# Shaping a nanobody against a DUF2249 domain

The nanobody covered a patch made of a helical face, a short strand and the loops beside them. The helical face was rich in glycine and alanine, which leave the backbone close to the surface, while the strand offered backbone groups for hydrogen bonding. The target was a DUF2249 domain-containing protein from Actinomycetes.

Target sequence: MNLPLVDASKGPSIPTLNASEIPHAVRHGAIHGALGTLNVGESMILIAPHDPLPLLKEVDQREESFTREYLKKEPKEVHIKFTRTA

Starting nanobody (VHH): QVQLQESGGGLVQAGGSLRLSCAASGRTSGIIFAGWFRQAPGTEREFVAAIFLHGGDTYYADSVKGRFTISIDKAKNTVYLQMNSLKPEDTAVYYCAALAFGPGSSSTTYWGQGTQVTVSS

All structures and binding effects described here came from computation, not experiment. Numbering is sequential along each chain and follows no antibody scheme. Every change was made in the nanobody, and each round was built on, and compared with, the running best.

## Round 1: Ile32→Leu, Phe101→Thr, Ser106→Asp

Together, these changes were predicted to be damaging. In the starting design, Ile32 in CDR1 lay against target Gly33 and Ala34, while Phe101 in CDR3 spanned target Pro15, Thr16, Leu17 and Ala34. Ser106, also in CDR3, only grazed target Thr16. The variant had no reliable placement, perhaps because small, polar threonine could not cover the hydrophobic patch. It was dropped.

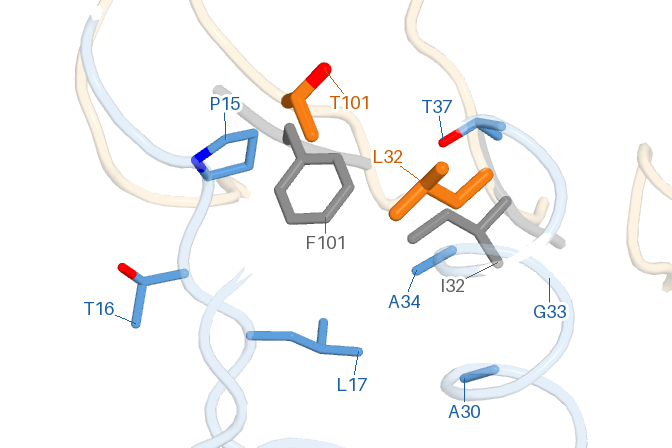
Phe101→Thr and Ile32→Leu near target Pro15, Leu17, Gly33 and Ala34, with old side chains gray, new ones orange and target residues blue. Here and below, any dashes link polar atoms that lie close in one sampled model; a bond that most other predictions lack is treated as absent in the text.

## Round 2: Phe52→Trp, Phe101→Asp, Gly104→Arg

Predicted affinity decreased, and the starting design stayed. Phe52 in CDR2 had rested on target Gly29 and Ala30, and Gly104 in CDR3 had brushed target Ser13. No dependable complex emerged. A bulkier ring against the helix or a charge on the hydrophobic patch could each have been responsible.

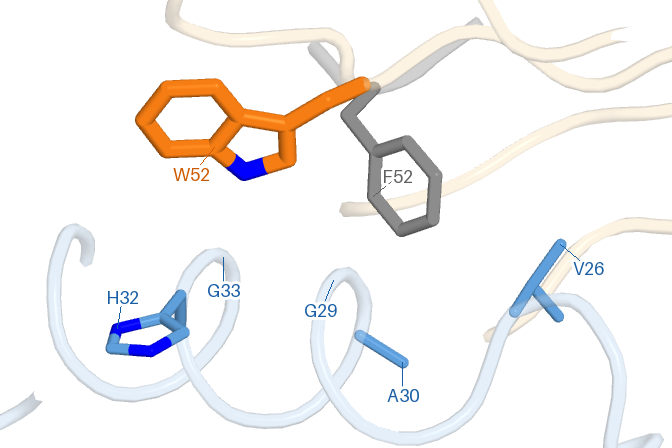
Phe52→Trp near target Val26, Gly29 and Ala30, with the variant laid onto the earlier design's pose.

## Round 3: Phe33→Val

This change was predicted to be harmful and was not kept. The CDR1 ring had covered target Val26 and Ala30, and with valine the nanobody's position became uncertain. In this background, the shorter side chain may have left too much of the helix uncovered.

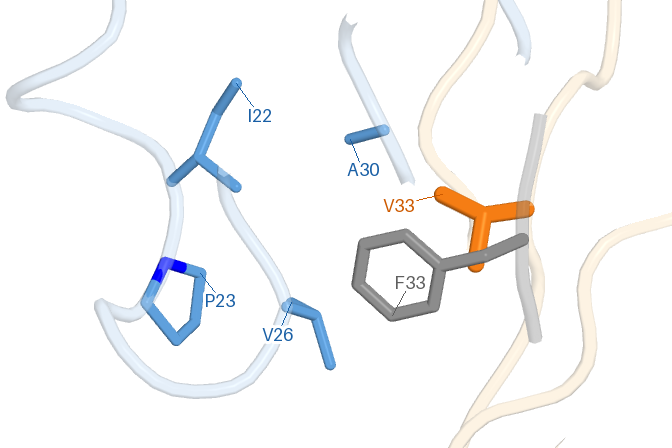
Phe33→Val near target Ile22, Pro23, Val26 and Ala30.

## Round 4: Phe52→Ile, Gly104→Pro, Ser106→Asp

The variant was predicted to bind far better and became the running best. Ile52 lay on target Gly29 without the ring's contact with Ala30, and nanobody Phe101 now also reached target Met44. Pro104 and Asp106 remained marginal, near target Ser13 and Thr16 respectively. Isoleucine may have let the helix sit closer, or proline may have stiffened CDR3, but the round could not separate these effects.

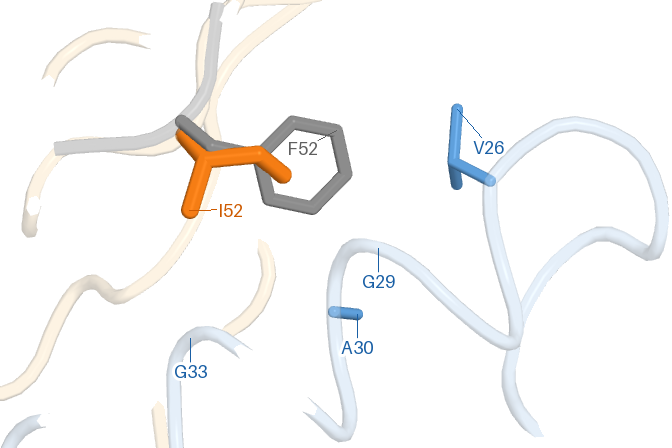
Phe52→Ile near target Val26, Gly29, Ala30 and Gly33.

## Round 5: Ile52→Gly, His54→Arg, Leu99→Gln

This combination was predicted to bind worse and was discarded. Gly52 no longer held the helix. In CDR2, Arg54 kept histidine's contact with target Gly36, bonded to its backbone and reached Thr37, while Gln99 in CDR3 still met target Ile22. Nanobody Gly102 gained a backbone bond to target Thr16, but Ser107 lost its hold on Thr16, Leu17 and Asn18. The new bonds apparently did not repay these losses.

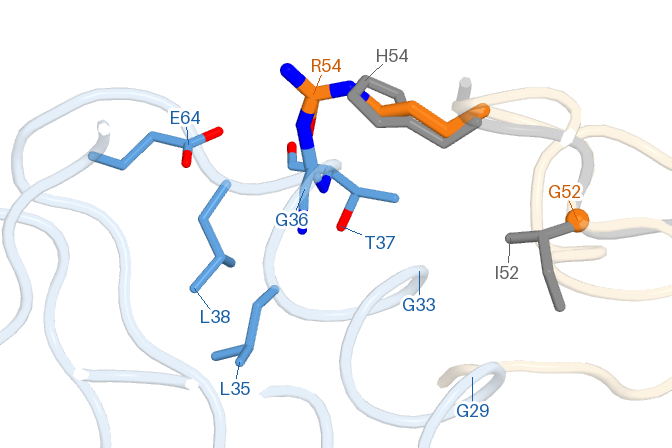
His54→Arg and Ile52→Gly near target Gly29, Gly33, Gly36 and Thr37.

## Round 6: Tyr59→Asp, Phe101→Ile, Asp106→Asn

Predicted affinity decreased sharply, so the running best stood. Tyr59 in CDR2 had lain on target Gly29, where a flat ring suits the exposed backbone. The variant could not be placed reliably. Losing that ring was one plausible cause, and fitting a β-branched isoleucine into the Phe101 site was another.

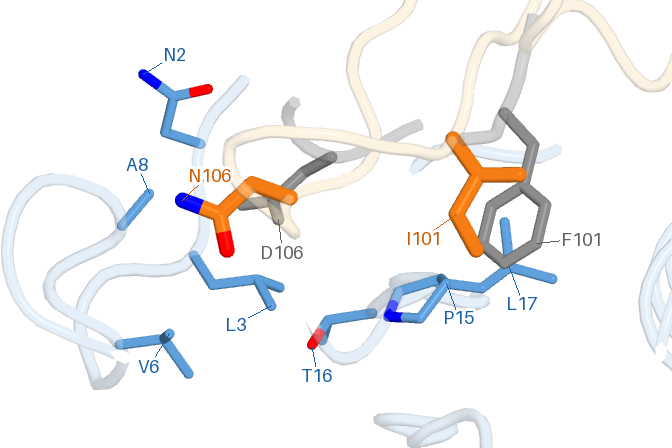
Phe101→Ile and Asp106→Asn with target Pro15, Thr16 and Leu17.

## Round 7: Phe33→Gln, Phe101→Ser, Asp106→Asn

These changes were predicted to be severely damaging and were set aside. Polar side chains replaced both the ring on target Val26 and Ala30 and the ring beside target Pro15 and Leu17. No convincing binding arrangement remained, probably because hydrophobic cover was removed from helix and strand at once.

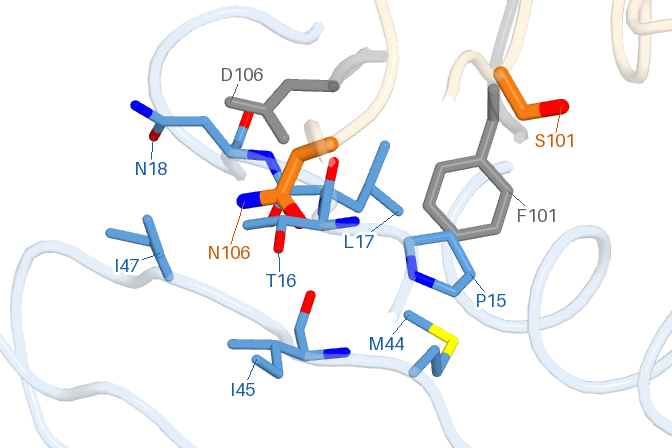
Phe101→Ser and Asp106→Asn near target Pro15, Thr16, Leu17 and Met44, with the variant laid onto the earlier design's pose.

## Round 8: Ser105→Ala, Asp106→Ile, Thr108→Lys

This CDR3 trio was predicted to be advantageous and was carried forward. Ile106 settled against target Thr16, which aspartate had only skimmed. Ser105 and Thr108 had made no lasting contact in the running best, whereas Ala105 now brushed target Thr16 and Lys108 brushed target Glu21. Isoleucine's strand preference and the opposite charges of lysine and glutamate may both have helped.

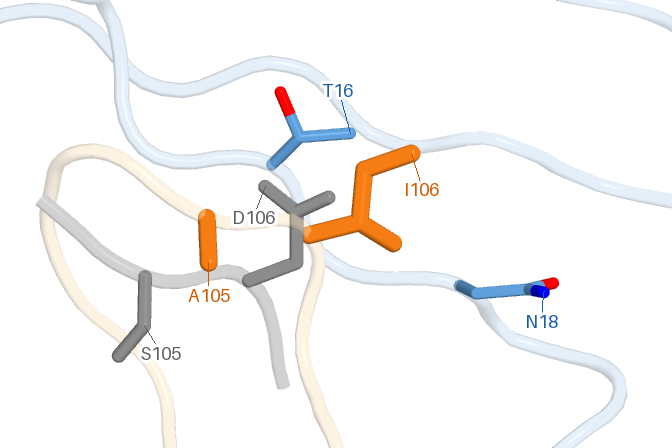
Asp106→Ile and Ser105→Ala near target Thr16 and Asn18.

## Round 9: Ile52→Leu, Leu99→Val, Ala105→Gln

Predicted affinity decreased, and none of the changes was kept. Ile52 had by now reached both target Gly29 and Ala30, but leucine met only Gly29. Val99 lost target Ile22 and merely grazed Leu17, and Gln105 touched target Pro15 and Thr16 lightly. Nanobody Thr109 gained a bond to the backbone of target Glu21, yet Phe33, His54 and Tyr59 each lost a target contact, suggesting a looser fit along the helix.

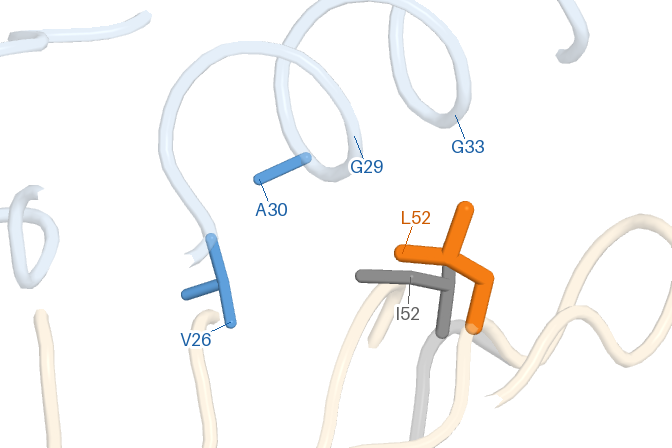
Ile52→Leu near target Val26, Gly29, Ala30 and Gly33.

## Round 10: Ile52→Val

Valine was predicted to be tolerated, with essentially no change in binding. It kept target Gly29 and gave up Ala30, so a smaller β-branched side chain seemed sufficient here. With no gain, isoleucine stayed.

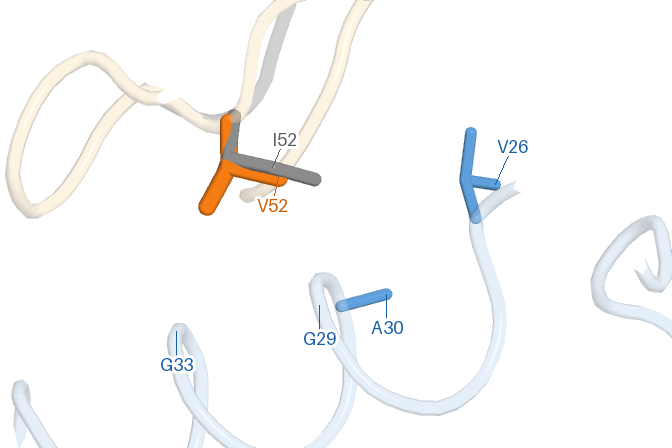
Ile52→Val near target Gly29 and Ala30.

## Round 11: Phe101→Leu

Predicted affinity increased, and Leu101 joined the running best. Leucine kept target Pro15, Thr16 and Leu17 while releasing Ala34 and Met44, and nanobody Leu99 gained contact with target Leu17. The site therefore did not need an aromatic ring. A smaller hydrophobic group may have let CDR3 settle more closely against the strand.

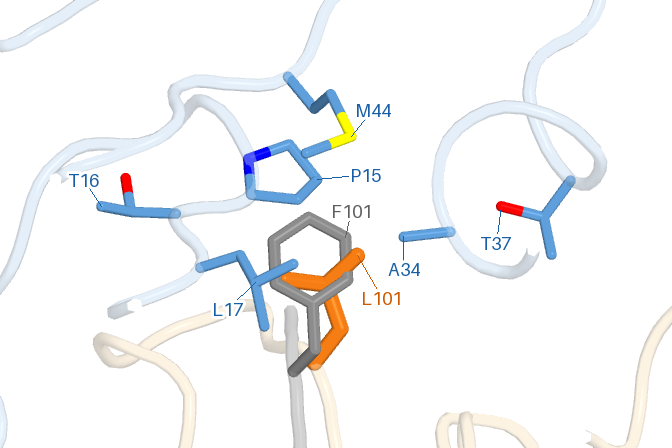
Phe101→Leu near target Pro15, Thr16, Leu17, Ala34 and Met44.

## Round 12: His54→Ile, Asp57→Glu, Pro104→Gly

The set was predicted to be harmful and was dropped. His54 had touched target Gly33, Gly36 and Thr37 and bonded to the Gly36 backbone. Isoleucine, whose side chain cannot form hydrogen bonds, retained only Thr37. CDR2 position 57 stayed off the target, and Gly104 lost proline's faint contact with target Pro12. Losing histidine seemed the likeliest cause.

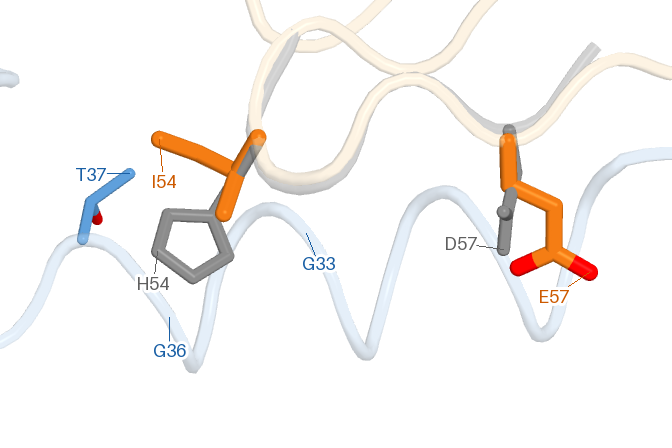
His54→Ile and Asp57→Glu with target Gly33, Gly36 and Thr37.

## Round 13: Ser107→Glu

With this change alone, the nanobody was predicted to bind far worse, so serine stayed. Ser107 had paired its backbone with target Thr16, rested on Leu17 and bonded to the Asn18 backbone. Glutamate kept the Asn18 bond but lost the rest, lying instead against target Asn18 and Glu21. Nanobody Leu99 also lost target Leu17, and Leu101 lost Pro15. Extra length and a like charge beside Glu21 probably disturbed the strand pairing.

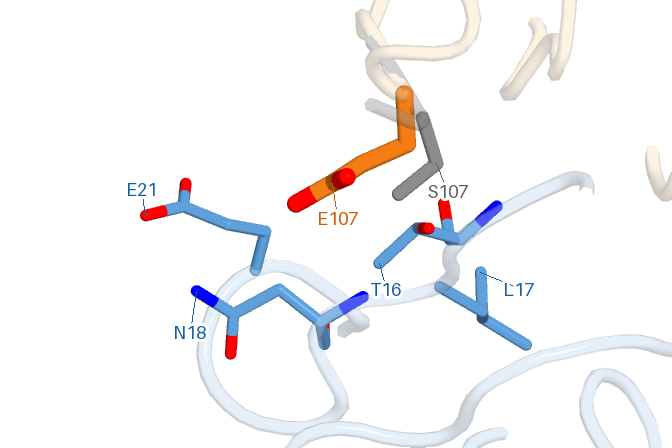
Ser107→Glu near target Thr16, Leu17, Asn18 and Glu21.

## Round 14: Ile52→Leu

On its own, leucine was predicted to be strongly damaging and was rejected. It still touched target Gly29 and Ala30, but nanobody Ile32 lost target Ala34 and His54 lost its bond to target Gly36. Leucine branches farther from the backbone than isoleucine or valine, and that shape may have displaced its neighbors.

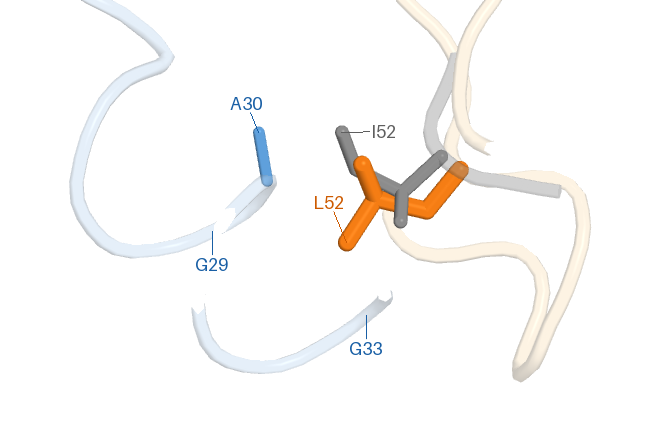
Ile52→Leu near target Gly29, Ala30 and Gly33.

## Round 15: Ile52→His, His54→Thr, Pro103→Asp

Predicted affinity decreased greatly, leaving the running best unchanged. The variant found no trustworthy position on the target. A polar ring against target Gly29 and Ala30 may have fitted poorly, and threonine may have been too short to reach target Gly36. Pro103 had no stable target contact, though replacing it could have altered CDR3's shape.

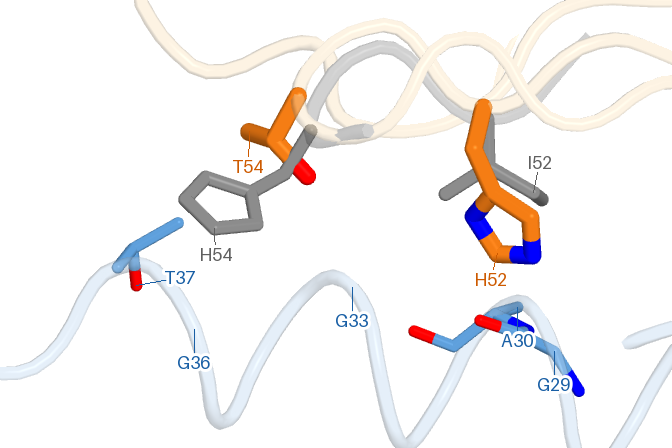
Ile52→His and His54→Thr near target Gly29, Ala30, Gly36 and Thr37.

## Round 16: Phe33→Val, Pro104→Gly

The pair was predicted to be helpful and became the running best. Val33 kept target Ala30 but released Pro23 and Val26, which were taken up by nanobody framework Phe47 and CDR2 Ala50 respectively. Phe47 lost target Ala25, and Ile32 loosened from target Ala30 and Ala34. Where proline had only brushed target Pro12, Gly104 formed backbone hydrogen bonds with Pro12 and Ile14, aided perhaps by its flexibility and the amide hydrogen that proline lacks.

Both changes had appeared in losing variants, in rounds 3 and 12. Their value evidently depended on the surrounding residues, and neither could be credited alone.

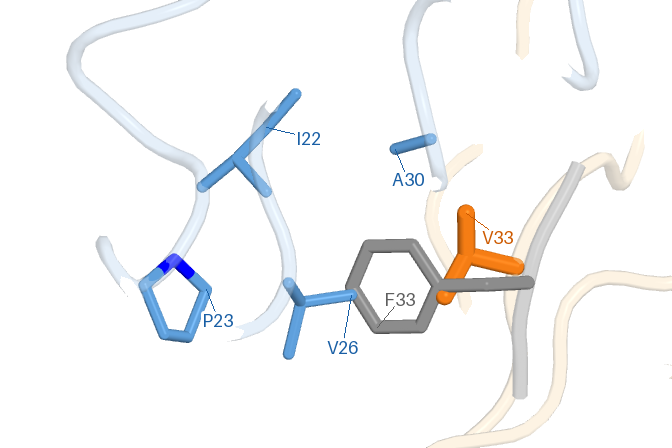
Phe33→Val near target Ile22, Pro23, Val26 and Ala30.

## Round 17: Ala50→Ile, Ile52→Val, Lys108→Tyr

This variant was predicted to bind much worse and was not kept. No reliable complex was obtained. Valine at 52 had been harmless in an earlier background, so suspicion fell on the other changes. Ile50 may have crowded target Val26, and Tyr108 removed a positive charge near target Glu21.

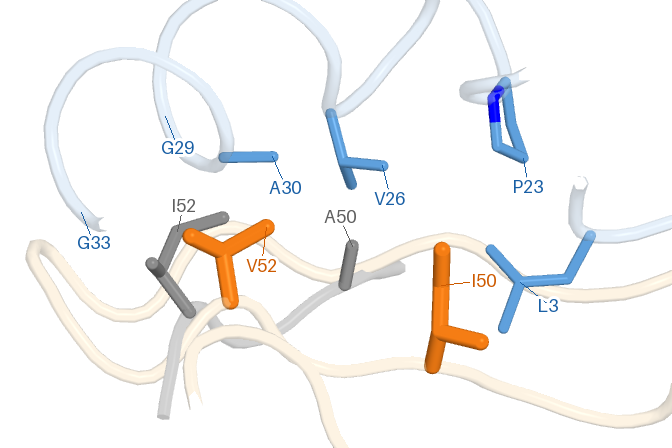
Ile52→Val and Ala50→Ile near target Pro23, Val26, Gly29 and Ala30.

## Round 18: Ile32→Tyr

Tyrosine was predicted to be very harmful, and isoleucine stayed. The ring pressed against target Leu17, Ala30 and Ala34, which isoleucine had only skimmed, while nanobody Phe47 traded target Pro23 for Ala25. The added contact did not explain the decline, although a bulky ring might have shifted the whole nanobody.

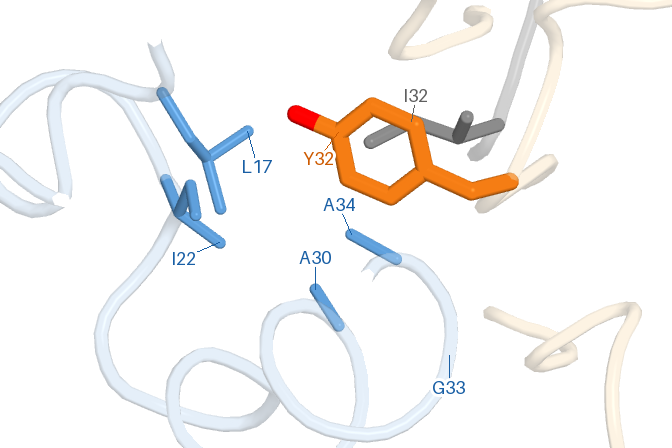
Ile32→Tyr near target Leu17, Ala30 and Ala34.

## The resulting design

The overall best came from round 16. It had a confidently modelled interface and was predicted to bind far better than the start. It carried Phe33→Val, Phe52→Ile, Phe101→Leu, Ser105→Ala, Ser106→Ile and Thr108→Lys, with position 104 back at glycine.

Final sequence: QVQLQESGGGLVQAGGSLRLSCAASGRTSGIIVAGWFRQAPGTEREFVAAIILHGGDTYYADSVKGRFTISIDKAKNTVYLQMNSLKPEDTAVYYCAALALGPGAISKTYWGQGTQVTVSS

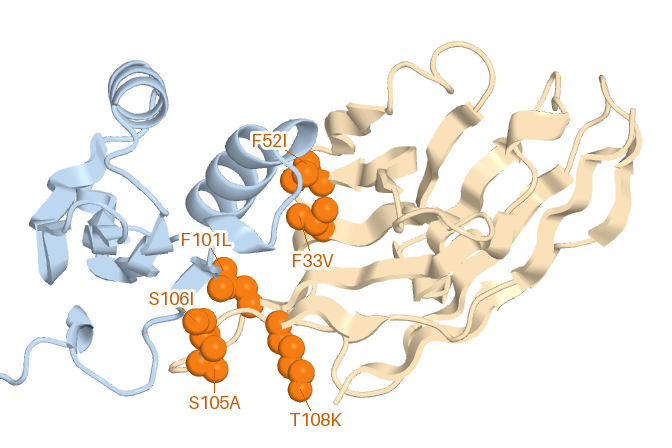
The whole final complex, with the target pale blue, the nanobody pale orange and side chains that differ from the start as orange spheres.

## What this target wants from a binder

Along the helix, the predictions favored closely fitted hydrophobic side chains. Nanobody position 52 did best with β-branched isoleucine or valine over target Gly29. Val33 covered target Ala30, while Phe37, Phe47, Ala50 and Tyr59 together covered target Pro23, Val26 and Gly29. His54 combined packing with a hydrogen bond to the backbone of target Gly36.

Along the strand and adjoining loop, the predictions favored backbone pairing supported by aliphatic groups. Nanobody Gly104, Ala105 and the small Ser107 bonded to target Pro12, Ile14, Thr16 and Asn18, and Ser107 also bonded to Glu21. Leu101 covered target Pro15 through Leu17, Ile106 lay on Thr16 and Asn18, and Leu99 met Glu21 and Ile22.

The clearest things to avoid, each predicted to be costly alone, were leucine at nanobody position 52, glutamate at 107 and tyrosine at 32. Polar residues at 101 appeared only in losing combinations, a weaker warning. Overall, the predictions favored side chains sized to keep both helix and strand engaged, even when a larger one touched more of the target.